The target is citrate lyase acyl carrier protein from Propionibacterium acidifaciens.

Target sequence: MSAVNAGSQLSGDVLVEIRSSSSVSVRVISPLGDQAERLIRELVNETLTQRGIDNVRIKILDNAASEWAVRARLATAFRRWREQGAPHD

Starting binder sequence: DLRARIQSLKDQAEDFKVLIEELDDDEDDDELDEVLYSLSELMRQIDETDAKLDDEDDETLRAELSSARRKLRRIESTYQAKLRRRRRRRQ

Computed backbone of the complex, before any changes:
């Protein structure tokens, strides 16, 4: 089971990587600093709760993406992850 | 790299299209306005890229950027029509 990706690190974009895990882990890096990282982490945690997901490791490399760009890339990454399957116990 | 930039813009437009199709009537007005802002930001990035292509002689990249612009305009028009229908129902 390999990681899935959506997006890029180009300016105005965000790279989202998702892989299966036994627990939840979210790592966010943004050149805009800690407050931007906290806001993106909140978006990710909200999305995980809404979708009922508790078994992923997520890495987000932001480069000044808008909030909806982050949401759009997250949605695509989760869709790809789900389509790949999550057979781990 | 302008090629990578144009591909990123095309991919973002597709991701936005899918996200907008999943939005329902329960979203509040502030979130709906933020979608319009994000679409306009993507259009601005296309304009900036277009200006950089004026210094290049690459008609293939210009055609790909024009295609991305047309796709975003269609997405924006569809979304604005959706907002107008929502506002009529709420009157």
């Amino acid at each position: 089971m390999s990681a899935v990706n959506a997006g890029s690190q180009l300016s105005g974009d965000v790279l989202v990587e998702i892989r299966s895990s036994s627990s939840v882990s979210v790592r966010v890096i943004s050149p805009l600093g800690d407050q931007a990282e906290r806001l993106i982490r909140e978006l990710v945690n909200e999305t995980l709760t809404q979708r009922g997901i508790d078994n992923v490791r997520i890495k987000i490399l932001d480069n000044a993406a808008s909030e909806w760009a982050v949401r759009a890339r997250l949605a695509t990454a989760f869709r790809r992850w789900r389509e790949q399957g999550a057979p781990h116990d | 790299d302008l090629r990578a930039r144009i591909q990123s813009l095309k991919d973002q437009a597709e991701d936005f299209k899918v996200l907008i199709e999943e939005l329902d009537d329960d979203e509040d007005d502030d979130e709906l306005d933020e979608v319009l802002y994000s679409l306009s930001e993507l259009m601005r990035q296309i304009d900036e890229t277009d200006a950089k292509l004026d210094d290049e002689d690459d008609e293939t990249l210009r055609a790909e950027l024009s295609s991305a612009r047309r796709k975003l305009r269609r997405i924006e028009s569809t979304y604005q029509a959706k907002l107008r229908r929502r506002r009529r129902r709420r009157q």

Every structure and binding outcome here is a computed prediction, not a measurement.

## Trial 1

Q: If A4L/S8G/Q12F were adopted, would it be worth keeping for binding purposes?

A: No, predicted binding declines. All three mutations lie in the binder's first helix. Glycine tends to loosen a helix, while leucine and phenylalanine add hydrophobic bulk, but neither design settles into a reliable pose, so contacts cannot explain the decline. The starting design remains the baseline.

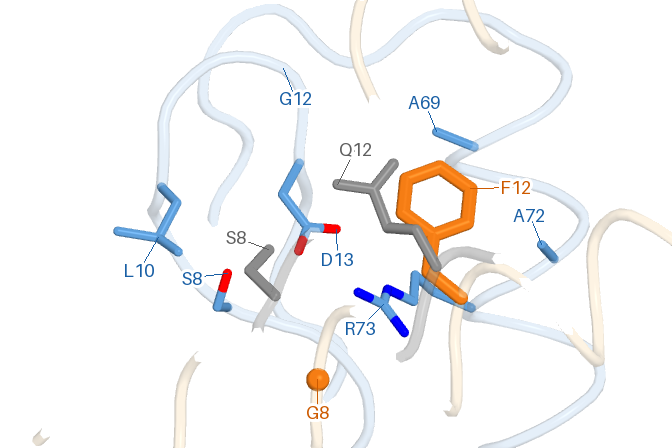
Q12F and S8G near target D13, A69 and R73, with old side chains gray, new ones orange and target residues blue. Each close-up shows one of several predicted models, with close polar atoms joined by dashes; the discussion ignores those that don't recur across predictions.

## Trial 2

Q: Could Q12K/E34M give the binder a tighter hold on the target?

A: No, the modelled hold is looser. The first helix gains a positive charge and the second loses a negative one. That may suit this arginine-rich target poorly, though there is still no trustworthy pose to check. The baseline stays.

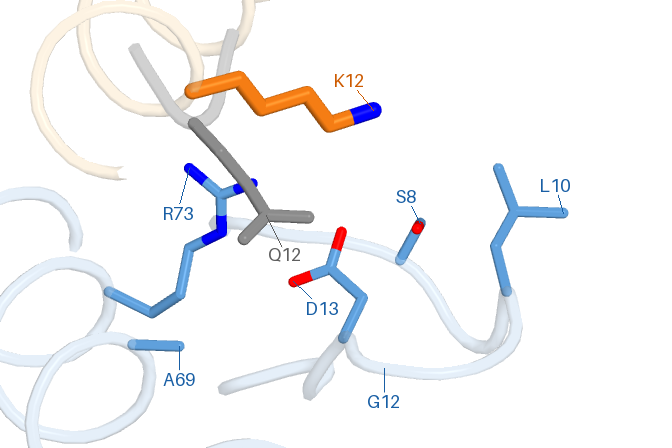
Q12K near target D13, A69 and R73.

## Trial 3

Q: If we make K82W, do we lose affinity?

A: No, predicted affinity rises sharply, and a credible pose appears. Yet the tryptophan, in the binder's third helix, makes no lasting contact with the target. Replacing a flexible, charged lysine with a large aromatic ring may help organize the binder's own fold. K82W enters the baseline.

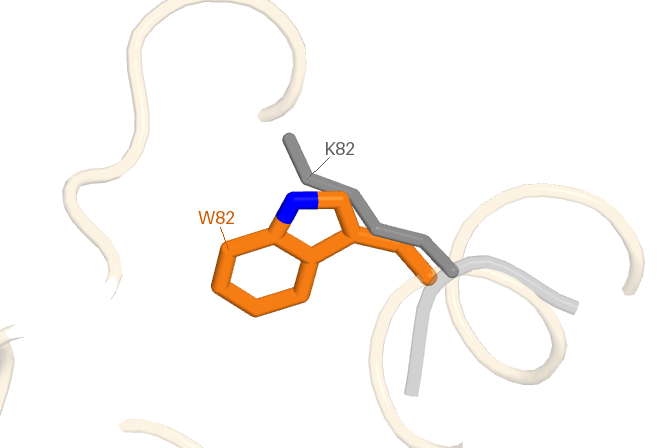
K82W, with no target residue close enough to draw.

## Trial 4

Q: Does the binder bind the target better with E22D/Y79L/L83R?

A: No, it is predicted to bind worse. Position 22 in the first helix and positions 79 and 83 in the third have no stable target contacts before or after. Elsewhere, binder E31 loses its hydrogen bonds to target W68, which may outweigh its escape from the like charge of target E67. We keep the baseline.

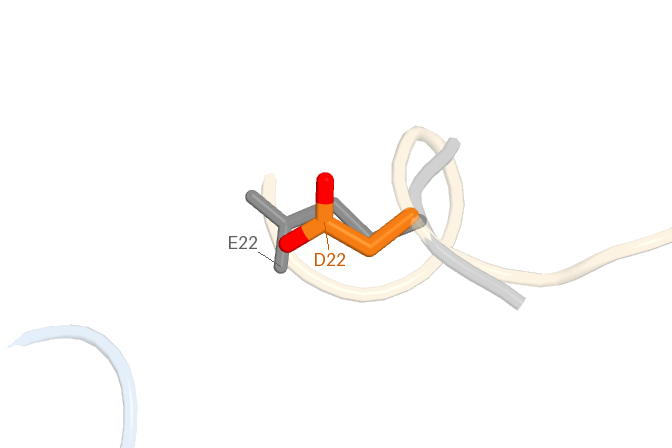
E22D, with no target residue within drawing range.

## Trial 5

Q: Does D58F impair binding to the target?

A: Yes, modelled binding is severely impaired. Binder D58 sits in a loop with no regular target contact, yet with phenylalanine there the pose becomes uncertain. Aspartate often suits exposed turns, and a hydrophobic ring may disturb this one. D58 stays.

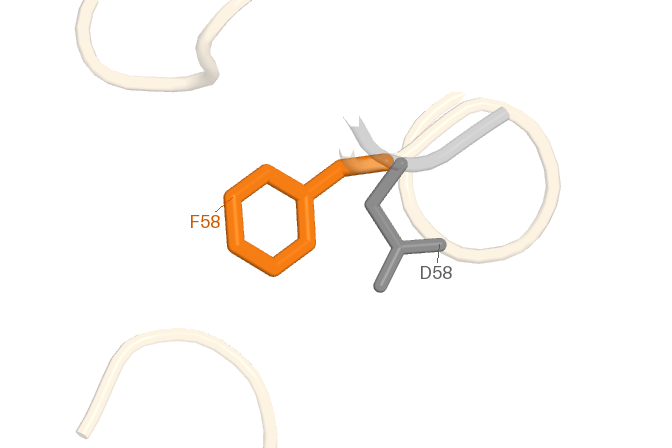
D58F, with no target residue near enough to show.

## Trial 6

Q: What is R5E/D11S/Q12L likely to do to binding?

A: It is predicted to enhance it. All three sit in the first helix. Binder R5 lay against target L10 and S11, hydrogen bonding to the latter's backbone, whereas E5 only grazes L10. Binder D11 merely brushed target R73, but the new serine hydrogen bonds to it. Binder Q12 rested on target D13, while L12 nestles against target A69 and R73, whose methyl group and long hydrocarbon stem suit a leucine.

Other contacts shift too. Binder S8 gains a backbone hydrogen bond to target R73, and binder V18 meets target A75 and R79. Binder F16 leaves target A69, binder L23 leaves target W68, and binder E31 moves clear of target E67. No single mutation can take the credit, and all three join the baseline.

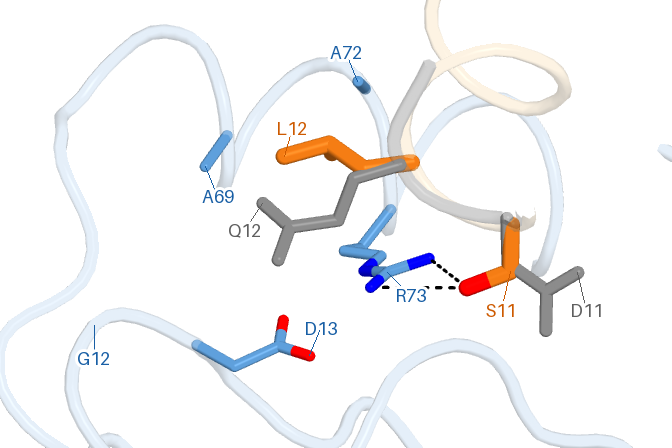
Q12L and D11S beside target D13, A69, A72 and R73.

## Trial 7

Q: Would E21R be worth keeping for binding purposes?

A: No, predicted binding declines steeply. Binder E21, in the first helix, forms a salt bridge with target R79. Arginine breaks it, finds no new partner and probably repels R79. Binder V18 and L19 also lose target A75, binder F16 slips from target A72 to A69, and binder E31 again nears target E67. The baseline keeps E21.

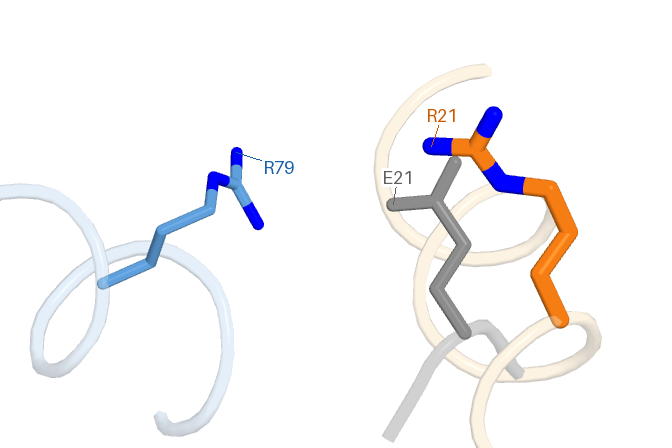
E21R beside target R79.

## Trial 8

Q: Could S8A/Y37G give the binder a tighter hold?

A: Yes, the computed hold is tighter. Alanine at binder position 8 gives up serine's hydrogen bond to target D13 but retains the backbone bond to target R73. Position 37, in the second helix, has no persistent target contact as either residue. The contacts do not explain the gain; alanine's preference for helices may help, but the mutations are not tested separately. Both enter the baseline.

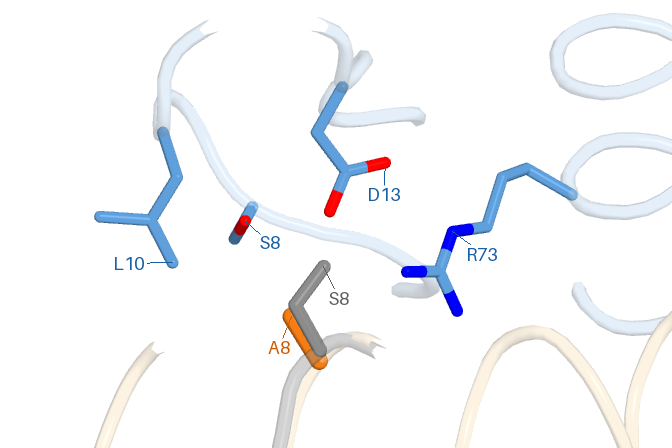
S8A near target S8, L10, D13 and R73.

## Trial 9

Q: If we make K10R/E22D/R85A, do we lose affinity?

A: No, predicted affinity is about the same. In this baseline, binder E22 forms salt bridges with target R51 and R79, and the shorter aspartate preserves both. Binder positions 10 and 85, in the first and third helices, engage the target neither before nor after. With no clear gain, the baseline stands.

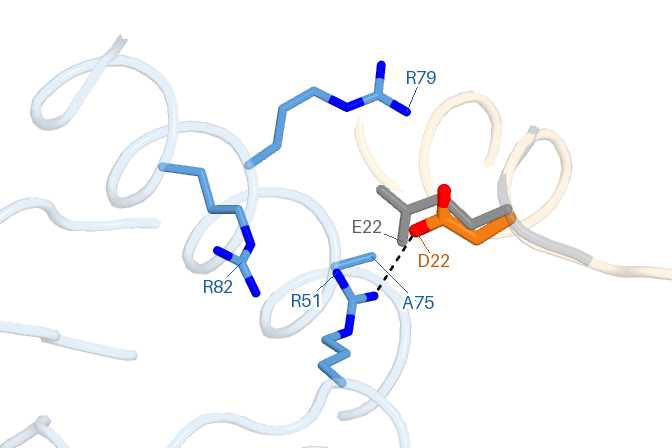
E22D near target R51, A75, R79 and R82.

## Trial 10

Q: Does the binder bind better with L39I?

A: No, modelled binding is worse. Neither residue at this second-helix position makes a sustained target contact. Isoleucine branches closer to the backbone than leucine, so it may fit less well within the binder. L39 stays.

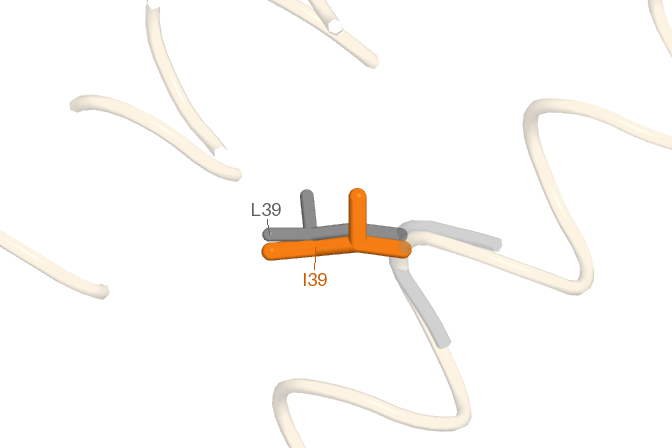
L39I, with no target residue close enough to draw.

## Trial 11

Q: Does Y79L/L83R impair binding?

A: Yes, binding is predicted to suffer. Neither third-helix position holds a target contact before or after, but binder E34 now lies near target E67. That meeting of negative charges could reflect altered packing within the binder. The baseline is unchanged.

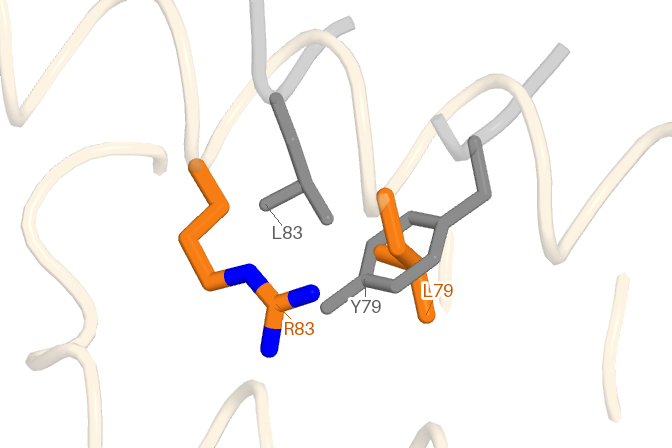
Y79L and L83R, with no target residue within drawing range.

## Trial 12

Q: What is E22D/Y79L/L83R likely to do to binding on the present baseline?

A: It is predicted to diminish it greatly. Binder D22 keeps the salt bridge to target R51 but loses the one to target R79. Binder positions 79 and 83 still make no stable target contact, and binder E34 again approaches target E67. Aspartate reached both arginines in trial 9, so its shorter length may matter only alongside other disturbances. We keep the baseline.

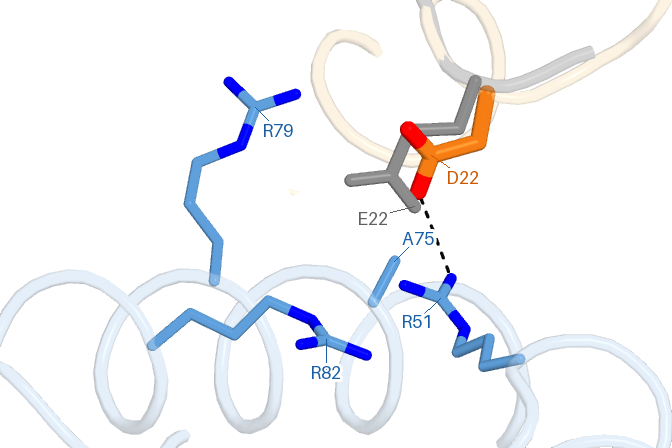
E22D shown with target R51, A75, R79 and R82.

## Trial 13

Q: If Y79L alone were adopted, would it be worth keeping?

A: No, predicted binding falls sharply. Neither side chain has a lasting target contact, so the tyrosine probably supports the binder's own structure. This mutation is harmful by itself and may underlie the losses in trials 4, 11 and 12. Binder Y79 stays.

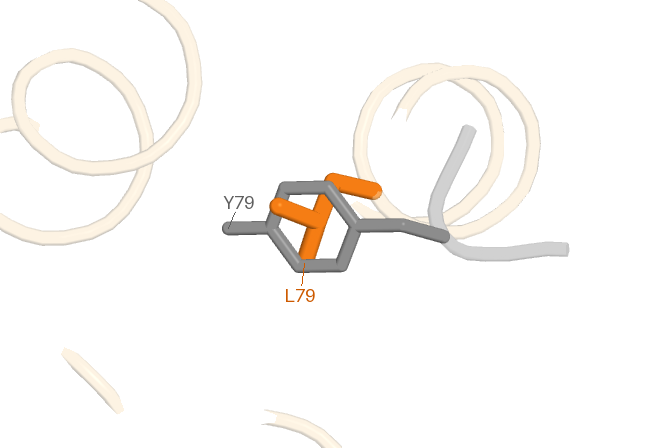
Y79L, with no target residue near enough to show.

## Trial 14

Q: Could L12W give the binder a tighter hold?

A: No, the modelled hold is far looser. Binder L12 fits against target A69 and R73, and with tryptophan the binder no longer finds a dependable pose. The double ring is probably too bulky for this spot. The baseline keeps L12.

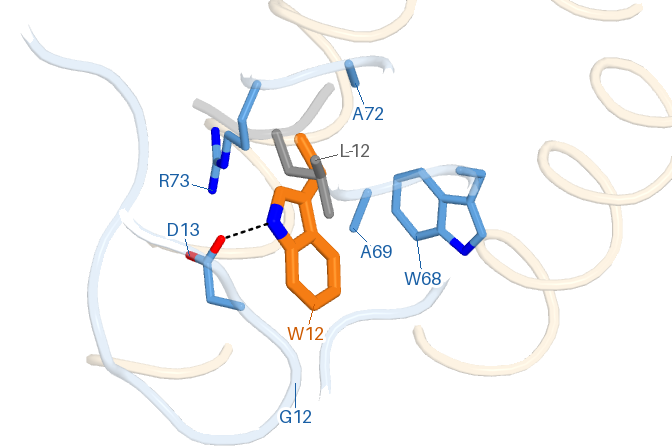
L12W near target D13, W68, A69, A72 and R73.

## Trial 15

Q: If we make S77G/Y79L/L83R, do we lose affinity?

A: Yes, predicted affinity falls. None of these third-helix positions has a consistent target contact in either design. Glycine may weaken the helix, but Y79L is already costly alone, so we cannot assign blame to S77G. The baseline stands.

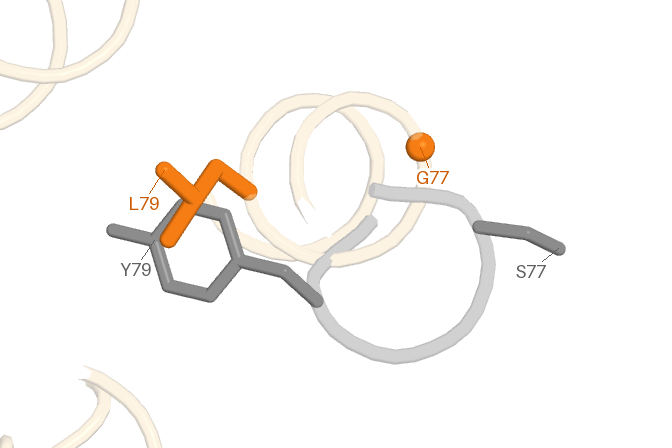
S77G and Y79L, with no target residue close enough to draw.

## Trial 16

Q: Does the binder bind better with D47S?

A: No, predicted binding is about the same. Neither residue at this second-helix position engages the target, and the charge appears dispensable. The baseline keeps D47.

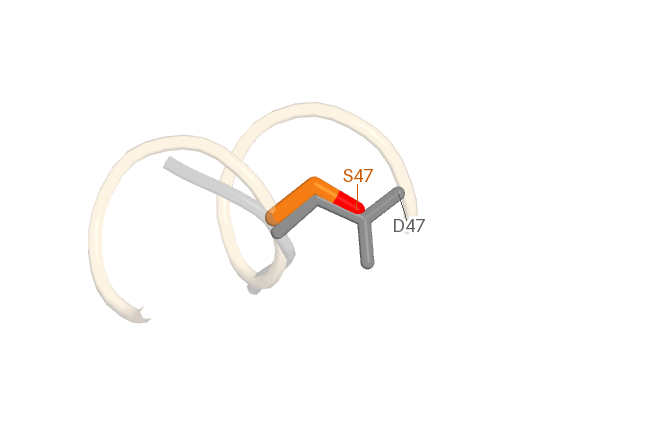
D47S, with no target residue within drawing range.

## What the target wants

The best design comes from trial 8 and carries R5E/S8A/D11S/Q12L/Y37G/K82W. It is predicted to bind far better than the start, with a confidently modelled interface.

Final binder sequence: DLRAEIQALKSLAEDFKVLIEELDDDEDDDELDEVLGSLSELMRQIDETDAKLDDEDDETLRAELSSARRKLRRIESTYQAWLRRRRRRRQ

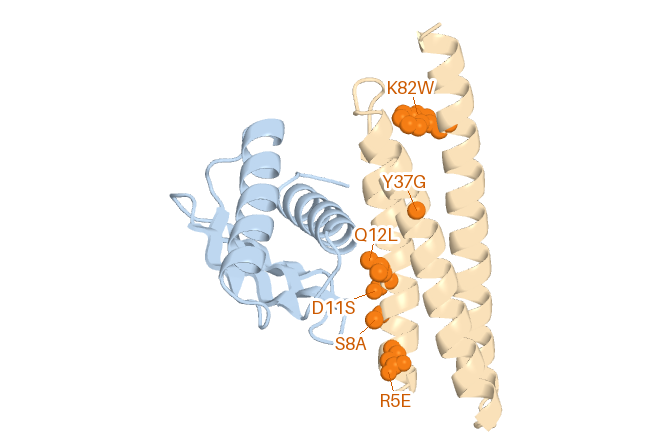
The whole final complex, with the target pale blue, the binder pale orange and side chains that differ from the start as orange spheres.

The predictions favor a binder whose first helix lays hydrophobic side chains along the target's helical surface from W68 to R79. Binder L12 covers target A69 and R73, F16 covers W68 and A72, V18 covers A75 and R79, and L19 covers W68, R71, A72 and A75. From the second helix, binder E31, E34, V35 and S38 surround target W68, with E34 also hydrogen bonding to it.

Around this patch, the predictions favor acids and small polar groups facing the target's arginines. Target R73 takes hydrogen bonds from binder S11 and the backbone of binder A8, plus a salt bridge from binder D15, which also touches target A72 and hydrogen bonds to target T76. Binder E21 pairs with target R79, and binder E22 with both R51 and R79. Aspartate at position 22 reaches both less reliably.

Away from the interface, the predictions favor keeping binder W82, Y79, L39 and D58, probably for the sake of the fold. They argue against a positive charge at binder position 21, a residue as bulky as tryptophan at 12 and, more tentatively, shifts that bring binder acids close to target E67.